The target was a phage tail assembly chaperone from Pseudomonas.

Target sequence: MAKIKIAPAPTFGATVQIPRVGGESLAVGFTFKYLDRLALAAFIDQQQADAQVLVEGVDKRTVVEQAQAEIDVQVKNMLTVVDQWDFEDALGEDSLRALATTFAGAPEAVMSAYFQAYREARLGN

Starting nanobody, numbered sequentially along the chain: QVQLVESGGGLVQAGGSLRLSCAVSGRTSELFQLGWFRQAPGKEREFVAGIFLLIDYPYVADSAKGRFTISRDNAKNSVYLQMDSLKPEDTALYYCAADGEWSPGPLTADSPKLYWGQGTQVTVSS

All structures and binding effects described here were predicted by computation, and none was measured.

Incorporating S29D+G105Y into the binder was predicted to reduce affinity. In CDR1, D29 kept the serine's backbone hydrogen bond to target Q116 but put a negative charge near target E120. In CDR3, Y105 packed against target A51 and V55, where glycine had made no lasting contact. Charge repulsion may have outweighed the new packing, though the substitutions were not separated. The starting design remained the incumbent.

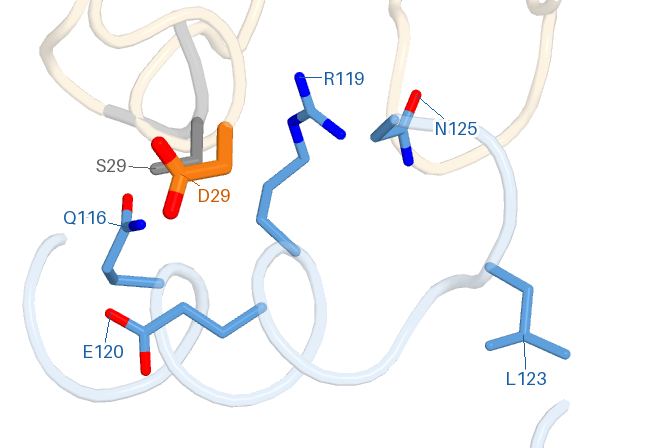
S29D is shown with target Q116, R119, E120, L123 and N125, the old side chain in gray, the new one in orange and the target residues in blue. These views use one predicted model apiece and draw its polar contacts as dashes; the description keeps to bonds found in a majority of the models.

The L31I+T108S+D110N design was a better predicted binder than the incumbent. I31 in CDR1 retained the backbone hydrogen bond to target R119, and CDR3 positions 108 and 110 had no persistent target contact before or after. Binder S29 traded its hydrogen bond to target Q116 for packing against E120, while binder I55 lost touch with target I44. These shifts did not readily explain the gain. All three substitutions were carried forward.

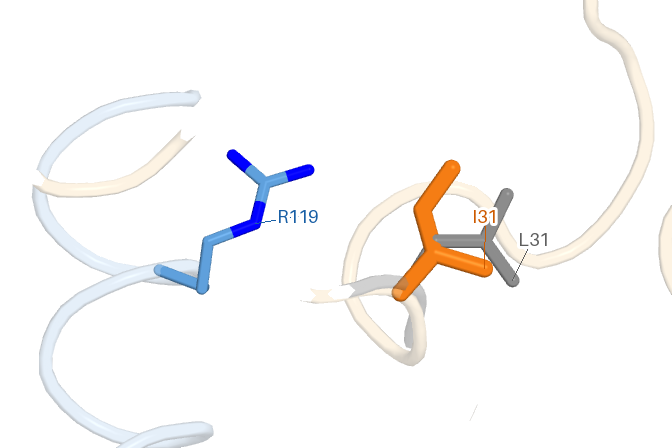
L31I is shown beside target R119.

Here is what I31L+E101G did to the binder: it lowered predicted affinity sharply. No reliable bound arrangement emerged. I31L only restored the starting residue, so suspicion fell on E101G, which removed a side chain that had rested against target E108 and may have loosened CDR3. Neither substitution was kept.

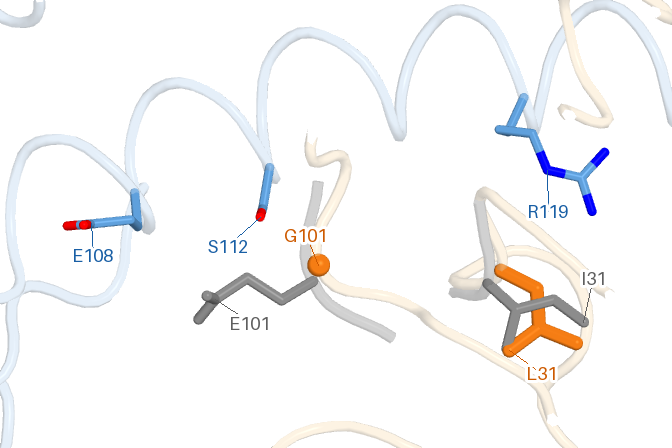
E101G and I31L are laid onto the earlier design's pose, with target E108, S112 and R119.

F32V, in the binder's CDR1, greatly weakened modelled binding. F32 had lain across S112, F115, Q116 and R119 on a target helix, and with valine the binder could not be placed with confidence. A short, branched side chain probably could not span the surface covered by the ring. F32 stayed.

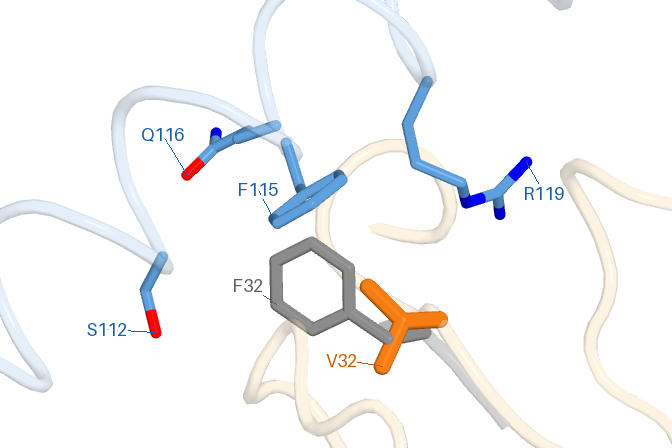
F32V is laid onto the earlier design's pose, with target S112, F115, Q116 and R119.

E101Q+G105Y pushed predicted binding upward. Q101 packed against target E108 as the glutamate had, but without setting one acid beside another. Y105 again reached target A51 and V55, small nonpolar residues suited to the face of a ring. Binder I55 regained target I44, and binder P104 picked up target A51 while losing its backbone hydrogen bond to Q48. Charge relief, added packing or both could have helped, and the result made S29D the likelier liability in the first design. This design became the incumbent.

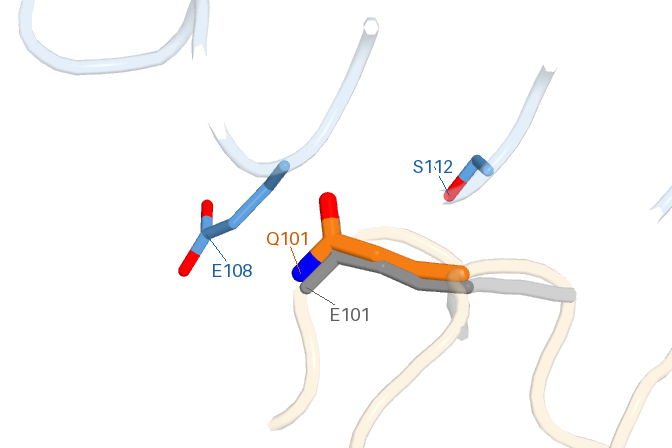
E101Q is shown with target E108 and S112.

The binder was next modified through L54G, and its computed affinity fell steeply. In CDR2, L54 had nestled against target F115, Y118 and R119 and made a backbone hydrogen bond to R122. Glycine only grazed R119 and R122. The losses spread: binder S29 left target E120, binder F32 left target R119, and binder W102 lost its backbone hydrogen bond to target S112, although binder P104 recovered its bond to target Q48. The leucine appeared to be a hydrophobic anchor that also steadied neighboring loops, and it was retained.

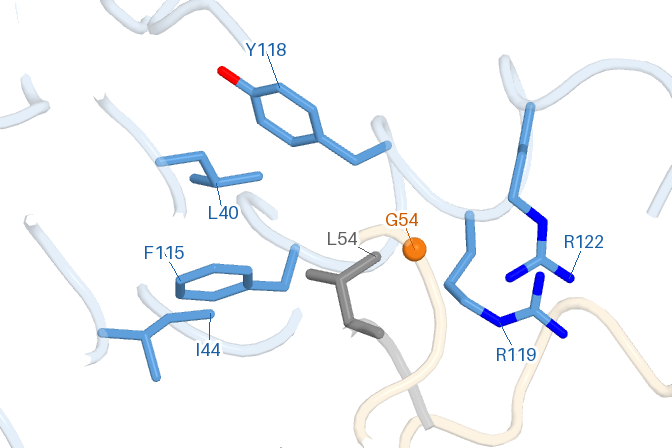
L54G is shown among target L40, I44, F115, Y118, R119 and R122.

Incorporating S29D+Q101H was predicted to reduce affinity greatly. D29 still lay against target E120, now with like charges close together. H101 kept the contact with target E108, and binder L54 additionally reached target L40. Repulsion at position 29 was again plausible, but this design could not distinguish it from an effect of the histidine. The incumbent stood.

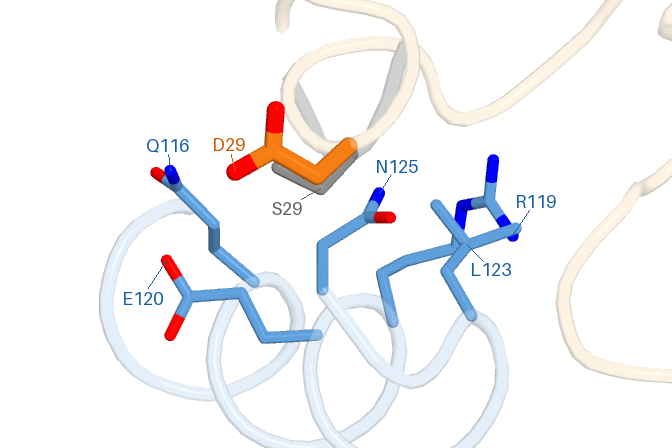
S29D is shown with target Q116, R119, E120, L123 and N125.

Against the target, S29N+I55F was a worse predicted binder than the incumbent. N29 packed against target E120 and F55, in CDR2, against target I44, just as their predecessors had. Both replacements were larger and may have fitted less comfortably, but the unchanged contacts gave no explanation. Both were dropped.

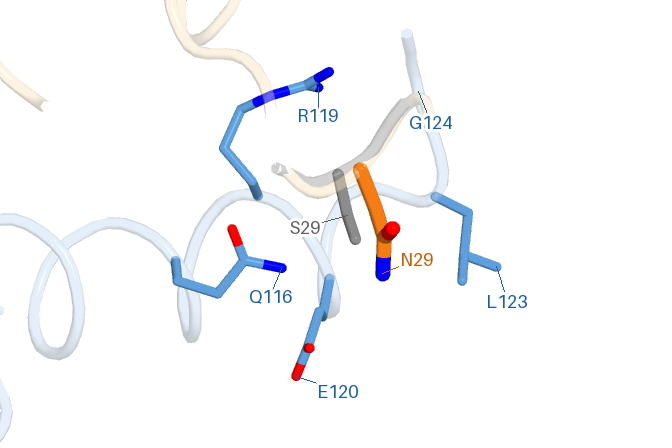
S29N is shown with target Q116, R119, E120, L123 and G124.

What F32H+P104V did was lower the expected affinity. H32 hydrogen-bonded to the backbone of target S112 and still touched F115 and Q116, but gave up the packing against S112 and R119. In CDR3, V104 kept target Q47 and Q48 but not A51. Binder L54 also lost target Y118, and binder I55 lost target I44. A smaller, polar ring and the loss of proline's rigidity could each have loosened the fit. The pair was set aside.

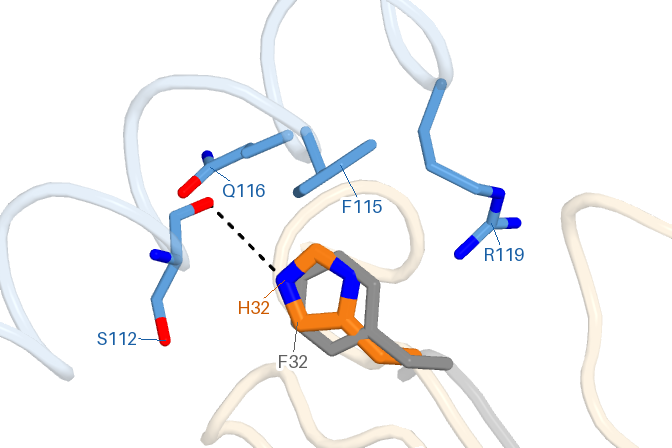
F32H is shown with target S112, F115, Q116 and R119.

Q101H alone, in the binder's CDR3, greatly weakened predicted binding. Histidine preserved the glutamine's packing against target E108 and even added a hydrogen bond to it, so the contacts did not account for the loss. The result did show that Q101H could have been enough to sink the earlier S29D+Q101H design. Q101 stayed.

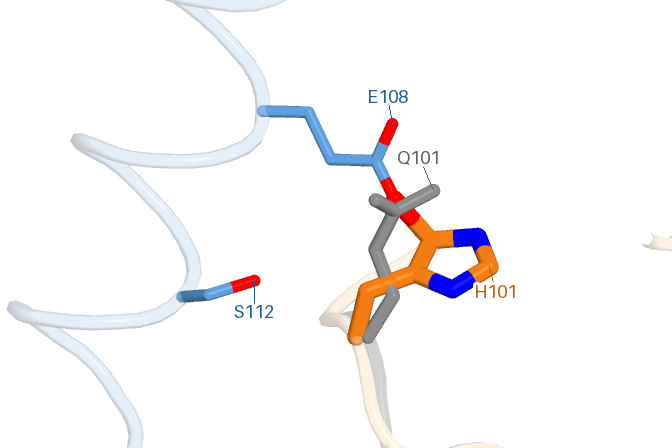
Q101H is shown with target E108 and S112.

F32Y+I55V+P104V pushed modelled binding far downward. The complex had no dependable geometry from which to read new contacts. Tyrosine added a hydroxyl to the ring that had lain on the target helix, V55 shortened the side chain facing target I44, and V104 replaced the proline beside target Q47, Q48 and A51. Any of these could have contributed, and none was kept.

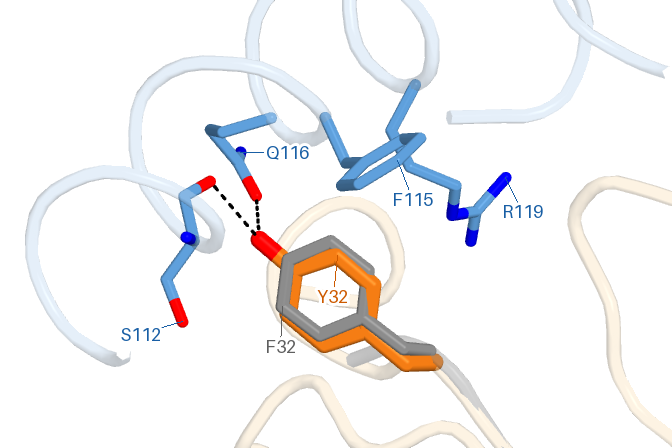
F32Y is shown with target S112, F115, Q116 and R119.

The binder was modified through F32V once more, now with Q101 and Y105 present, and its predicted affinity fell steeply. As before, no trustworthy pose was found. The added CDR3 packing apparently could not compensate for taking the ring away from target S112, F115, Q116 and R119. The incumbent was unchanged.

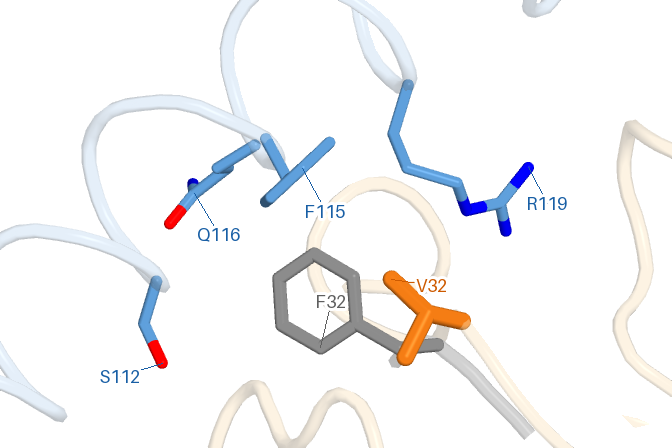
F32V is superimposed on the earlier design's pose, beside target S112, F115, Q116 and R119.

Incorporating F32I+Q101H was predicted to reduce affinity severely. The binder's placement became uncertain. Isoleucine kept position 32 hydrophobic but lacked the flat ring that had covered the helix around target F115. Because Q101H, opposite target E108, had been very costly by itself, the isoleucine's share could not be judged. Both were discarded.

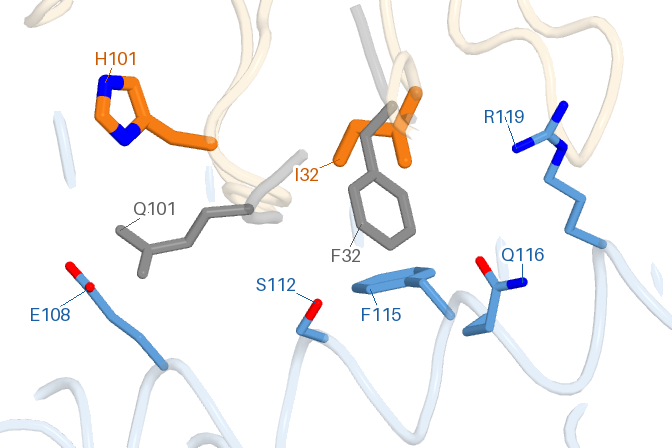
F32I and Q101H are shown with target E108, S112, F115, Q116 and R119.

The F52L+Q101G design was a poorer predicted binder than the incumbent. Position 52 in CDR2 stayed marginal, brushing target Q48 as phenylalanine and target I44 as leucine. G101 only skimmed target E108 and S112. Binder Y105 moved off target A51 and V55 to pack against Q48 and form a backbone hydrogen bond with it, while binder S29 swapped target E120 for a backbone hydrogen bond to Q116. Glycine may have let CDR3 slip from its nonpolar patch, though an effect of F52L could not be excluded. Neither was adopted.

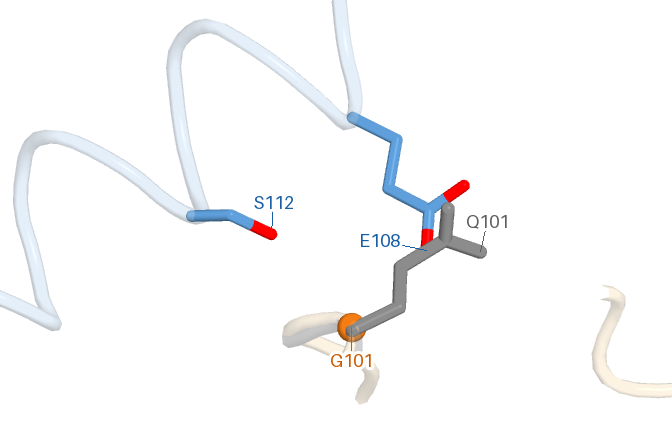
Q101G is shown with target E108 and S112.

Here is what Y57K did to the binder: it raised predicted affinity. Y57 in CDR2 had made no sustained contact, whereas K57 hydrogen-bonded to target Q48. Lysine's long, flexible side chain probably brought a donor within reach of the glutamine where the rigid tyrosine had not. The substitution was kept.

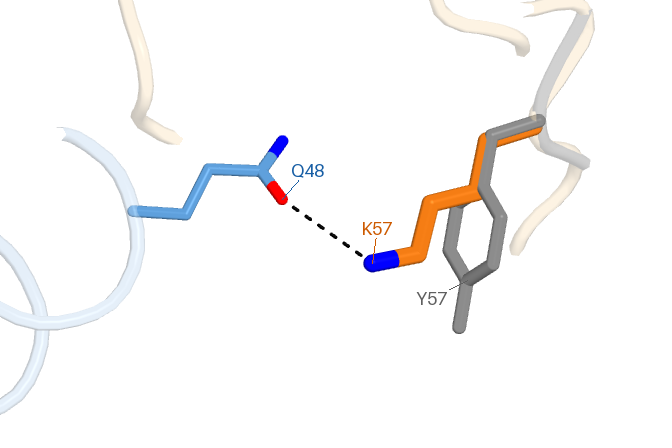
Y57K is shown beside target Q48.

The best design overall carried L31I+Y57K+E101Q+G105Y+T108S+D110N and was predicted to bind far better than the start. Its interface was modelled with confidence and also included a salt bridge between binder D56 and target R122.

Final sequence: QVQLVESGGGLVQAGGSLRLSCAVSGRTSEIFQLGWFRQAPGKEREFVAGIFLLIDKPYVADSAKGRFTISRDNAKNSVYLQMDSLKPEDTALYYCAADGQWSPYPLSANSPKLYWGQGTQVTVSS

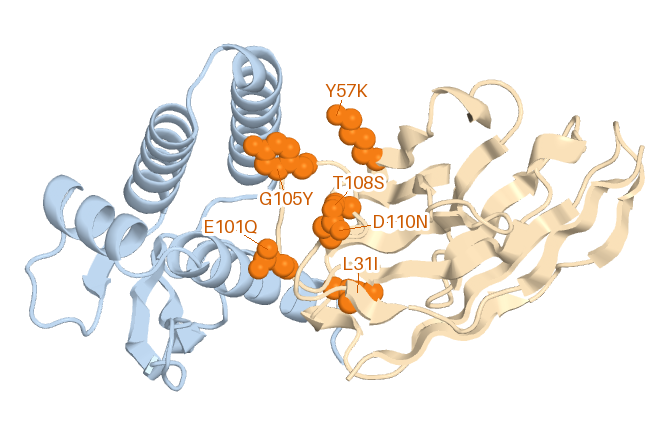
The whole final complex is shown with the target in pale blue, the binder in pale orange and the side chains that differ from the start as orange spheres.

The predictions favored a binder with a hydrophobic core gathered around target F115. That meant phenylalanine at binder position 32 and leucine at 54, each very costly to shrink. Binder W102 was never varied, but it packed against target I44, M111, S112 and F115 and hydrogen-bonded to Q47 and S112. Beside this core, the favored design set I55 against target I44 and both P104 and Y105 against target A51, with the tyrosine extending to V55.

At the rim, the predictions favored polar side chains: a small, neutral serine at 29 near target E120, glutamine at 101 near target E108, and lysine at 57 reaching target Q48. The backbones of binder T28 and I31 held target R119. Among the retained substitutions, only Y57K was tested alone.

The clearest things to avoid were valine at 32, glycine at 54 and histidine at 101. Aspartate at 29, glycine at 101, valine at 104 and the other replacements tried at 29, 32, 52 and 55 appeared only in combinations with weaker predicted binding, so the case against each was less direct.